# Editing a minibinder against a winged helix-turn-helix regulator

Target, a winged helix-turn-helix transcriptional regulator from Eubacteriales: MNWVQEKIKDYYAVWLGIDRAYEEWASARHITSHTLFVLYGVWQNNGHSTQKQICEQWCMPKQTVHTILKSLQERDMLEIRPLPTDRRNKEIRFTSSGREFADQILGELFSLEETVMVQMGETQCEQMIKSGHLFLELFQKNMKKGN

Starting minibinder, 76 residues: GEEEFRVLMREDSRKLAVLLRALREAIRMLRNGEGDPDYVRFMIEILLMFIGHVLFKAEQALPVYLAEEAAARRRQ

This is the structural model for those sequences.
């Protein structure tokens, strides 16, 4: 196996490892990473969103999002109602208890992420972002060349 | 709840079936000397990594489902 194939493997392992870390962190708090990301999407949009926006933001299947939203509603964390202009699209808002829960769990997540970035140090963080941008730019350039 | 777990398991089952079929084909190719053996071994390593990931996510979802089910029973 040549060095390029080894780096492709390492690249996949890093992405899968990060996804596993978020899943493990969420599981310890009795939610899935998908639920965590839904909460973040509503929180980021000032406590309200739509089902369509959540599906599009995270590229999640509609059935998965529907099931998560229903579960959160049953736990009194969200209010859900049809939009006047499109009854298939649901308006989603935090309840008071939902906002409190989201503030707490996302605050813990952000604190963890901040700690990690500080421990990596500014130079390593900058290199990680720069390399990520370069990879994306080169991927998109070569994707357009015929593949 | 139970519905959320079933939806996740269906999605994972579909992914797993595709990965396992690809793995069986790669193993068959290696046994029969088809293709570049180094490339086929590389593909097998990638497939195993992704299979392991699907299984890990299912493993993480189970305690969440069980905790939700237990909480629901206590409220009844």
């Amino acid at each position: 196996m040549n060095w390029v194939q080894e780096k492709i493997k390492d690249y996949y392992a890093v992405w899968l490892g990060i996804d596993r870390a978020y899943e493990e962190w969420a599981s310890a708090r009795h939610i899935t990473s998908h639920t965590l990301f839904v909460l973040y999407g509503v929180w980021q949009n000032n406590g309200h969103s739509t089902q369509k926006q959540i599906c599009e933001q995270w590229c999640m299947p509609k059935q998965t999002v529907h099931t998560i939203l229903k579960s959160l509603q049953e736990r009194d964390m969200l209010e859900i109602r049809p939009l006047p202009t499109d009854r298939r699209n649901k308006e989603i808002r935090f309840t008071s208890s939902g906002r409190e829960f989201a503030d707490q769990i996302l605050g813990e997540l952000f604190s963890l992420e901040e700690t990690v970035m500080v421990q990596m140090g500014e130079t390593q963080c900058e290199q990680m972002i720069k390399s990520g941008h370069l990879f994306l730019e080169l991927f998109q350039k070569n994707m357009k060349k015929g593949n | 709840g139970e519905e959320e777990f079933r939806v996740l398991m269906r999605e994972d089952s579909r992914k797993l079936a595709v990965l396992l079929r690809a793995l069986r084909e790669a193993i068959r190719m290696l046994r029969n000397g088809e293709g570049d053996p180094d490339y086929v071994r590389f593909m097998i390593e990638i497939l195993l990594m992704f299979i392991g990931h699907v299984l890990f996510k299912a493993e993480q979802a189970l305690p969440v489902y069980l905790a939700e089910e237990a909480a629901a029973r206590r409220r009844q």

The site is mostly helical. Binder helix 2 runs from a largely nonpolar patch (target I8, Y12, A13 and L16) to a charged one (target D19, R20 and E23), while binder helix 1 meets target Q63, T64 and T67. All structures and outcomes here are computed predictions, untested by experiment.

Each variant is compared with the parent sequence, the best design so far, and its edits carry forward only if it improves on that parent. Residues belong to the binder unless labelled as the target's.

## 1. H53->N

Identify the impact of H53->N on predicted binding strength.

Result: Predicted strength is essentially unaffected. Asparagine still lies against target L16 and R20 and hydrogen-bonds to target D19. The hydrogen bond to target R20 goes, perhaps offset by closer packing of binder K57.

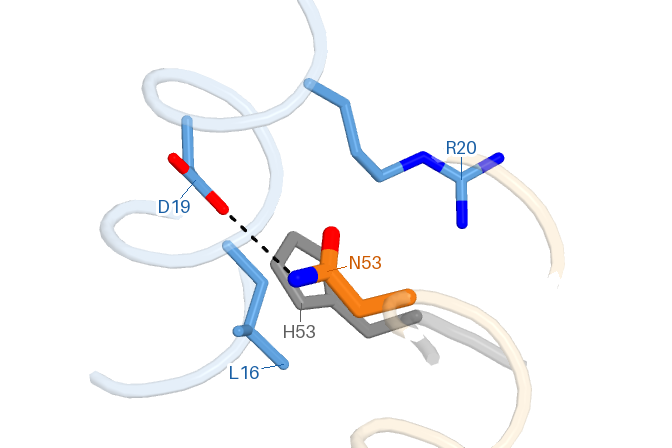
H53->N beside target L16, D19 and R20, with the old side chain gray, the new one orange and target residues blue. Throughout, dashed lines are the polar contacts of just the one model drawn; the description keeps to bonds found in a majority of the models.

## 2. E45->A/Q60->K

What does E45->A/Q60->K do to binding?

Result: Nothing notable; modelled binding holds steady. Alanine gives up the salt bridge to target K9. Lysine stays against target E23 and S27, hydrogen-bonding to the latter only through backbone. Neither lost interaction appears essential.

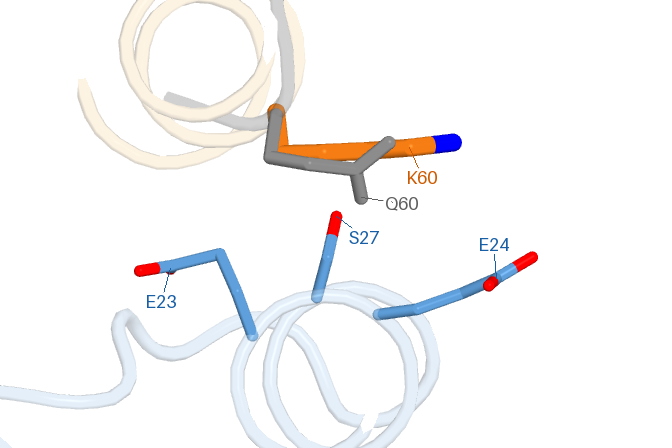
Q60->K with target E23, E24 and S27.

## 3. E4->Q/V7->I

Does the E4->Q/V7->I variant lose or gain affinity relative to the parent sequence?

Result: Neither gain nor loss is predicted. These conservative edits preserve the old contacts, position 4 with target T67 and position 7 with target Q63.

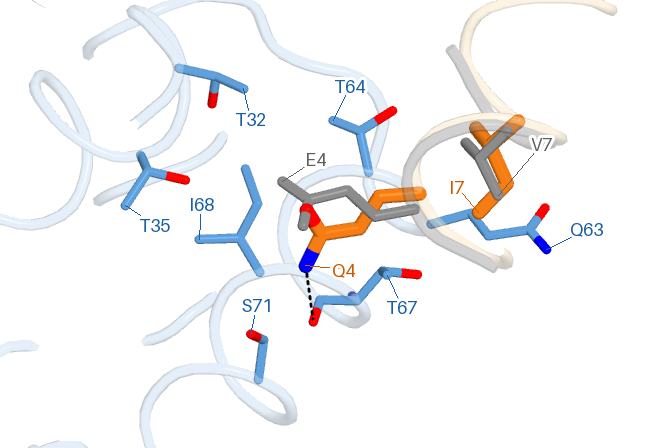
E4->Q/V7->I with target Q63, T64 and T67.

## 4. E11->L/I46->Q/Q60->H

Say whether E11->L/I46->Q/Q60->H hurts or helps binding.

Result: It hurts predicted binding. The complex cannot be placed reliably, so the new contacts are unknown. Leucine cannot reproduce E11's hydrogen bond to target T64, and polar glutamine may poorly replace I46 against target K9 and Y12.

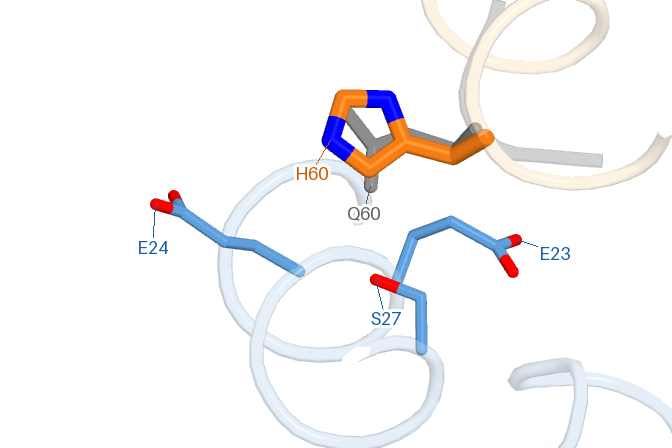
Q60->H with target E23, E24 and S27.

## 5. E3->L/M49->D/H53->F

Would E3->L/M49->D/H53->F disrupt binding?

Result: Yes, predicted binding is severely disrupted. Without a trustworthy bound structure, any explanation is tentative. Aspartate puts a charge where M49 covers target Y12, A13 and L16, and phenylalanine cannot make H53's hydrogen bonds to target D19 and R20.

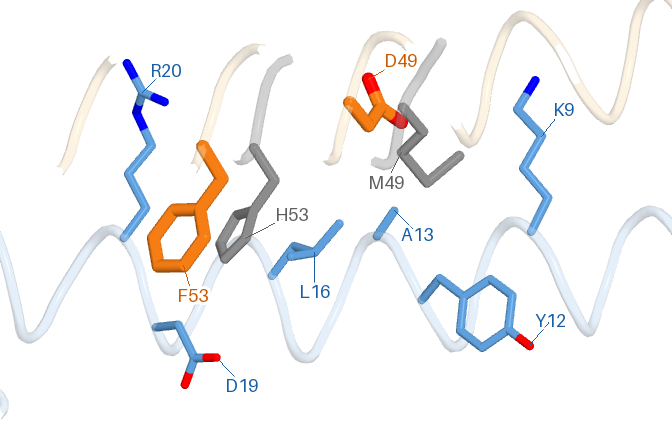
M49->D/H53->F with target Y12, A13, L16, D19 and R20.

## 6. E3->A

Identify the impact of E3->A on binding strength.

Result: Computed strength stays about the same. E3 only grazes target Q63 and T67, so there seems little to lose. Alanine still brushes target T67, which binder V7 now also contacts.

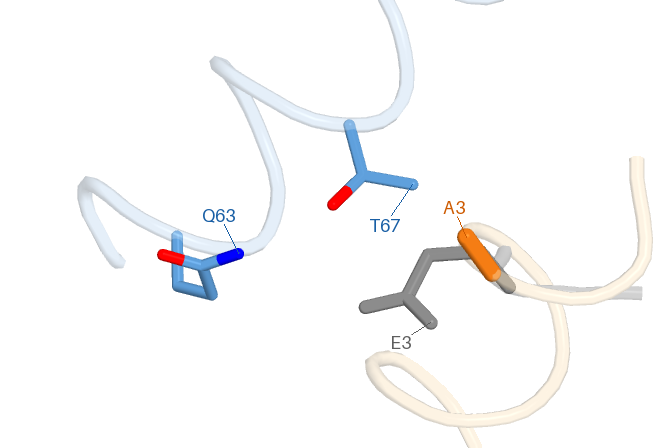
E3->A with target Q63 and T67.

## 7. D12->Y

What does D12->Y do to binding?

Result: It strengthens predicted binding. Aspartate has no lasting target contact, and tyrosine only skims target H34, so the benefit may be indirect. Elsewhere, G1 gains a backbone hydrogen bond to target S71, E4 settles against target I68, and K57 against target E23. D12->Y enters the parent sequence.

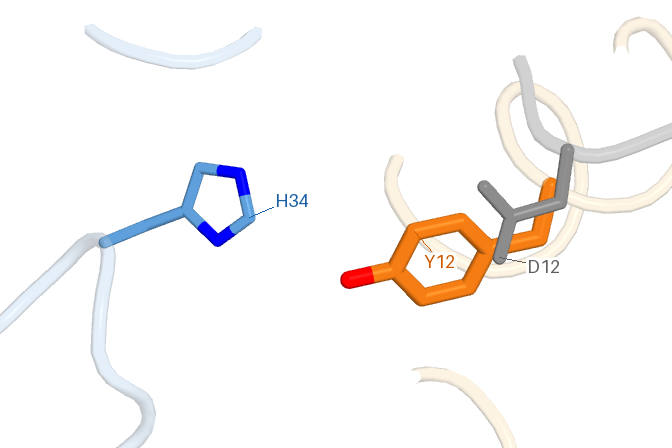
D12->Y with target H34.

## 8. E45->Q/F50->V/Q60->K

Does E45->Q/F50->V/Q60->K lose or gain affinity relative to the parent sequence?

Result: It loses predicted affinity. F50 rests on target Y12 and L16, whereas the smaller valine scarcely reaches the latter. Q45 lacks the salt bridge to target K9. Variant 2 tolerates both losing that bridge and Q60->K, making the missing ring the likeliest cause, though it is not tested alone.

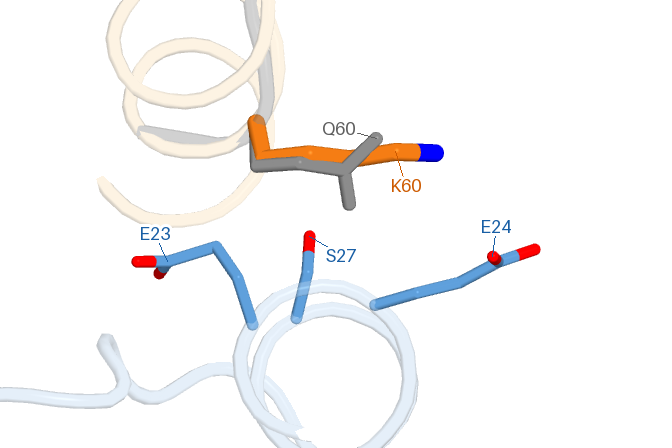
Q60->K with target E23, E24 and S27.

## 9. E4->R/E11->R/F42->I

Say whether E4->R/E11->R/F42->I hurts or helps binding.

Result: It hurts modelled binding badly. The charge reversals remove hydrogen bonds from E4 to target T35 and from E11 to target T64, while isoleucine loses F42's packing against target Q5 and I8. A new salt bridge from R4 to target E74 apparently cannot compensate.

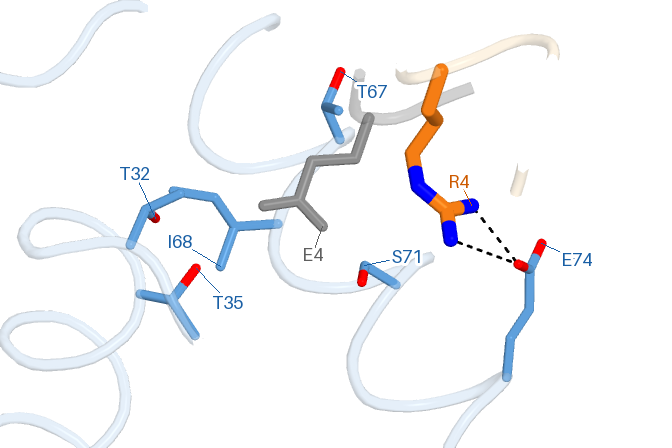
E4->R with target T35, T67, I68 and E74.

## 10. F42->Y/F56->D/K57->Y

Would F42->Y/F56->D/K57->Y disrupt binding?

Result: Yes, a large loss is predicted. Y42 hydrogen-bonds to the backbone of target Q5 but leaves target I8. D56 gains a salt bridge to target R20, yet neutral Y57 forfeits lysine's bridges to target D19 and E23. The new polar contacts seem worth less than what they replace.

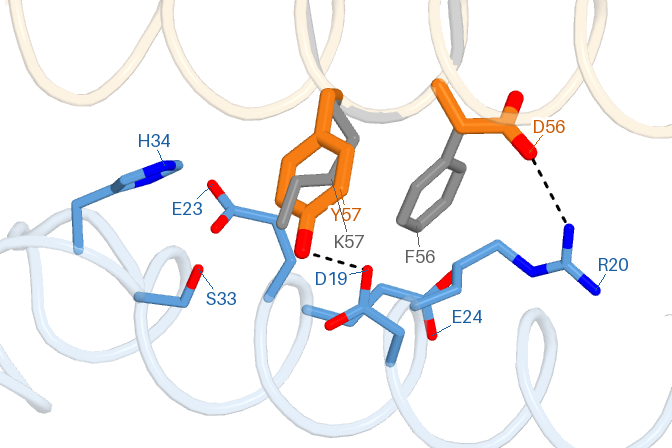
F56->D/K57->Y with target D19, R20, E23 and H34.

## 11. E4->S/Y12->L/F42->A

Identify the impact of E4->S/Y12->L/F42->A on binding strength.

Result: Predicted strength decreases. Serine misses target T35 and I68, leucine no longer brushes target H34, and alanine leaves target Q5 and I8. Every side chain shrinks, so lost reach is a plausible shared cause.

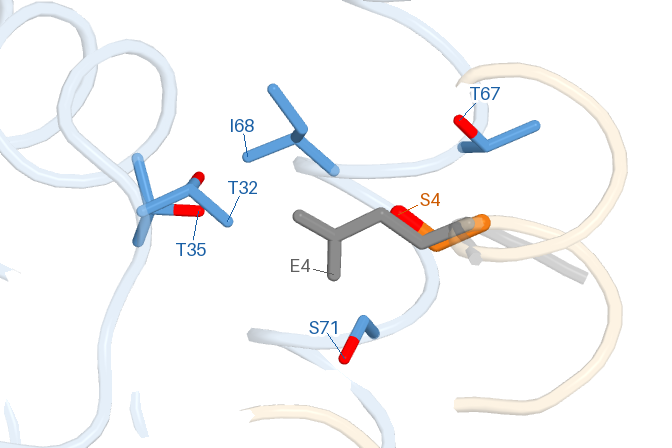
E4->S with target T35, T67 and I68.

## 12. E3->L/Y12->F/Q60->V

What does E3->L/Y12->F/Q60->V do to binding?

Result: It weakens computed binding. Each edit removes a polar group, and any could contribute. Position 3 loses the parent's salt bridge to target K70, position 12 its light contact with target H34, and position 60 its side-chain hydrogen bond to target S27.

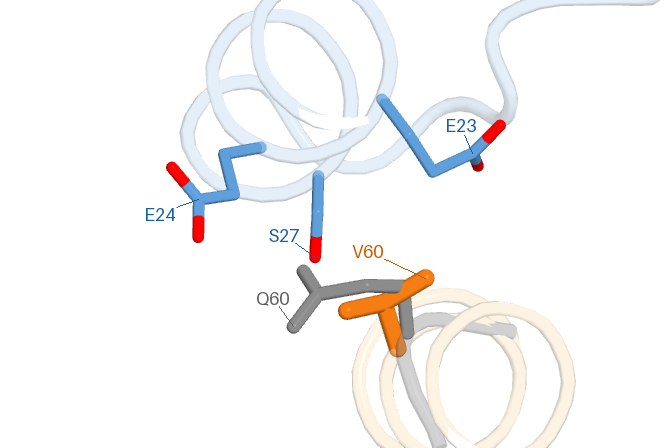
Q60->V with target E23, E24 and S27.

## 13. V7->A/Y39->F/F50->Q

Does V7->A/Y39->F/F50->Q lose or gain affinity?

Result: It is expected to lose affinity. Alanine gives up V7's packing against target Q63 and T67, while position 39 remains peripheral. Both Q50 and its neighbour M49 loosen from target Y12 and L16, suggesting, like variant 8, that this patch prefers a large nonpolar partner.

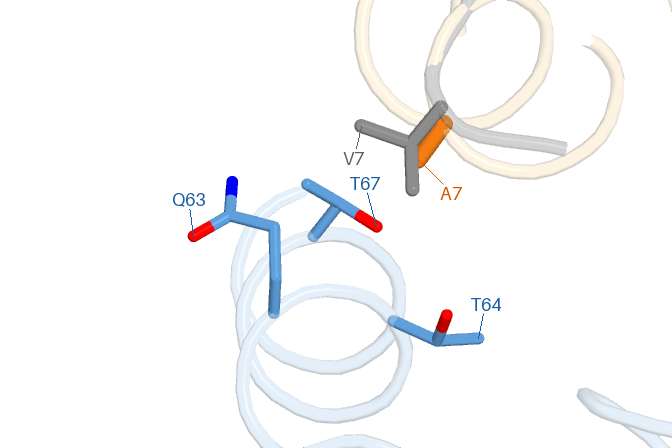
V7->A with target Q63, T64 and T67.

## 14. E3->A/R10->G/H53->N

Say whether E3->A/R10->G/H53->N hurts or helps binding.

Result: It helps predicted binding, and all three edits join the parent sequence. A3 drops the salt bridge to target K70, but E4 gains a hydrogen bond to target T32, L8 meets that same residue, and V7 reaches target T64. N53 hydrogen-bonds to target D19 and R20, where the parent's histidine bonds only to the former.

Position 10 has no stable target contact before or after, and the other edits are individually neutral in the starting design. Helix 1 may be seating differently, but no single edit can take the credit.

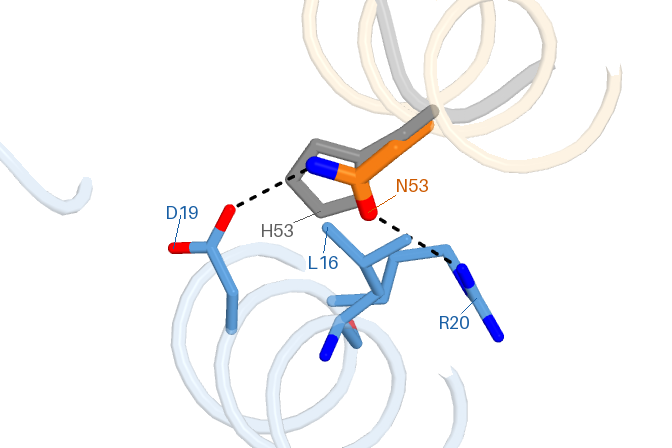
H53->N with target L16, D19 and R20.

## 15. E4->D/Y39->R/E45->M

Would E4->D/Y39->R/E45->M disrupt binding?

Result: Yes, modelled binding falls sharply. Aspartate keeps the charge but is a carbon shorter, and it exchanges target T32, T35 and I68 for target T67 and S71. M45 touches target K9 without a salt bridge, and position 39 stays marginal. Since variant 2 tolerates losing that bridge, position 4 is the stronger suspect.

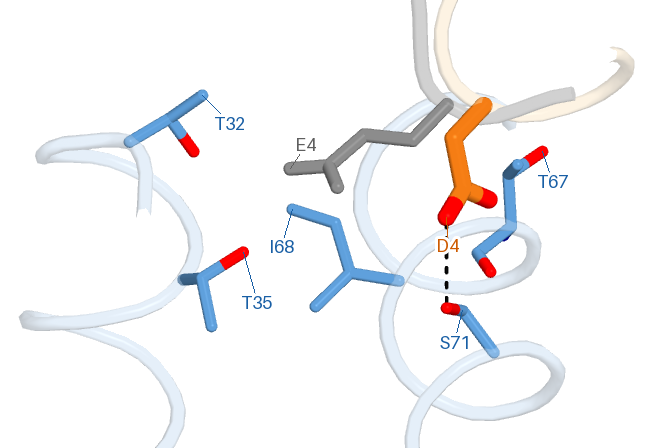
E4->D with target T32, T35, T67, I68 and S71.

## 16. L8->I/E11->P

Identify the impact of L8->I/E11->P on binding strength.

Result: Predicted strength decreases greatly. Isoleucine loses L8's hold on target T32 and H34, and proline loses E11's packing against target P61 and hydrogen bond to target T64. E4 also releases target T32, T35 and I68. Proline lacks a backbone amide hydrogen and may distort helix 1, which could explain the wider damage.

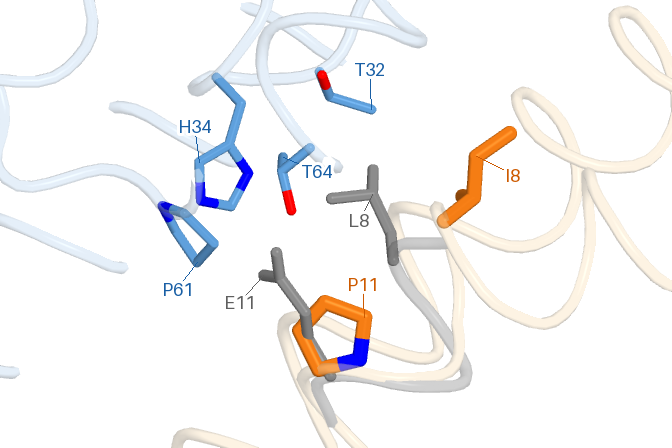
L8->I/E11->P with target T32, H34, P61 and T64.

## 17. V7->A/F42->K

What does V7->A/F42->K do to binding?

Result: It greatly weakens predicted binding. Alanine keeps target T67 but loses target T64. Lysine forms a salt bridge with target E6 while giving up F42's contacts with target M1 and I8, nonpolar residues that a ring probably covers better.

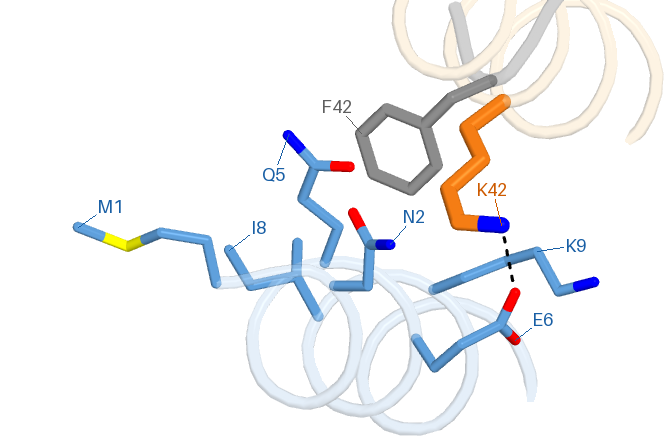
F42->K with target M1, Q5, E6 and I8.

## 18. E4->D/L8->M

Does E4->D/L8->M lose or gain affinity?

Result: It loses a great deal of computed affinity. Aspartate again misses the hydrogen bonds to target T32 and T35, suggesting that charge alone is insufficient. Methionine retains L8's contact with target H34 but trades target T32 for target T64, so it may share the blame.

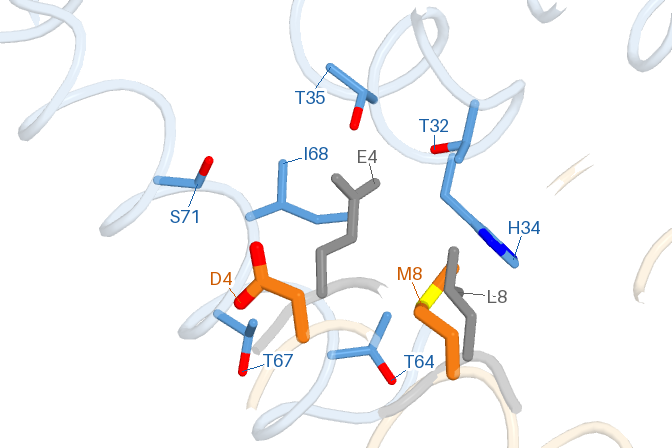
E4->D/L8->M with target T32, H34, T35, T64 and T67.

## 19. A61->I/P63->K

Say whether A61->I/P63->K hurts or helps binding.

Result: It helps predicted binding, and both edits are kept. Their own contacts explain little: I61 newly grazes target E23, T32 and H34, and K63, like proline, only skims target S27. However, binder Y12 now lies against target H34 and hydrogen-bonds to it. Isoleucine may support that arrangement, and removing proline may steady helix 2.

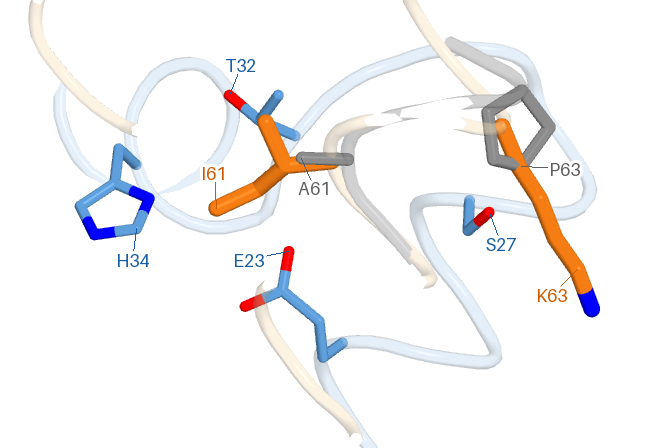
A61->I/P63->K with target E23, S27, T32 and H34.

## What this target wants from a binder

The best design overall is variant 19: GEAEFRVLMGEYSRKLAVLLRALREAIRMLRNGEGDPDYVRFMIEILLMFIGNVLFKAEQILKVYLAEEAAARRRQ

It carries E3->A/R10->G/D12->Y/H53->N/A61->I/P63->K and is predicted to bind far better than the start, with a confidently modelled interface.

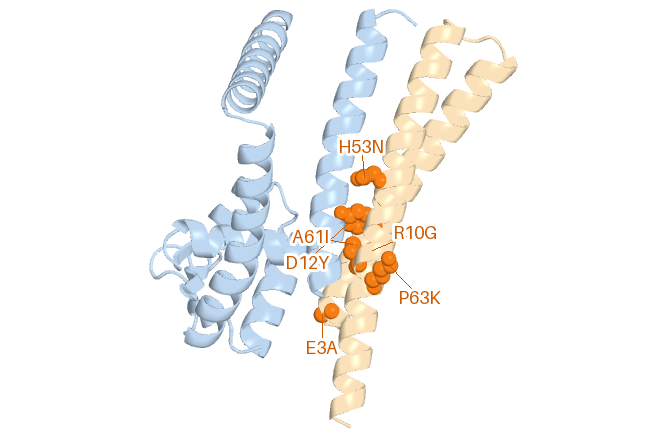
The whole final complex, with the target pale blue, the binder pale orange and side chains that differ from the start as orange spheres.

On helix 1, the predictions favor glutamate at position 4, long enough to hydrogen-bond to target T32 and T35, and glutamate at 11 for target T64. V7 and L8 supply nonpolar packing between them, and tyrosine at 12 offers target H34 both a ring and a hydroxyl.

On helix 2, they favor bulky nonpolar residues (F42, I46, M49 and F50) over target I8, Y12, A13 and L16. The charged patch suits a hydrogen-bonding residue at 53, F56 against target R20, and positive K57 paired with target D19 and E23. Q60 and V64 extend the interface across target S27 to T32. Positions 3 and 45 appear more forgiving, as both accept alanine.

Most edits come in groups, so individual preferences remain inferences. With that caution, the predictions argue against shortening E4 or V7, reversing the charges at 4 and 11, putting proline at 11, removing the charge at 57, or making the nonpolar face of helix 2 smaller or more polar, even in exchange for a new salt bridge.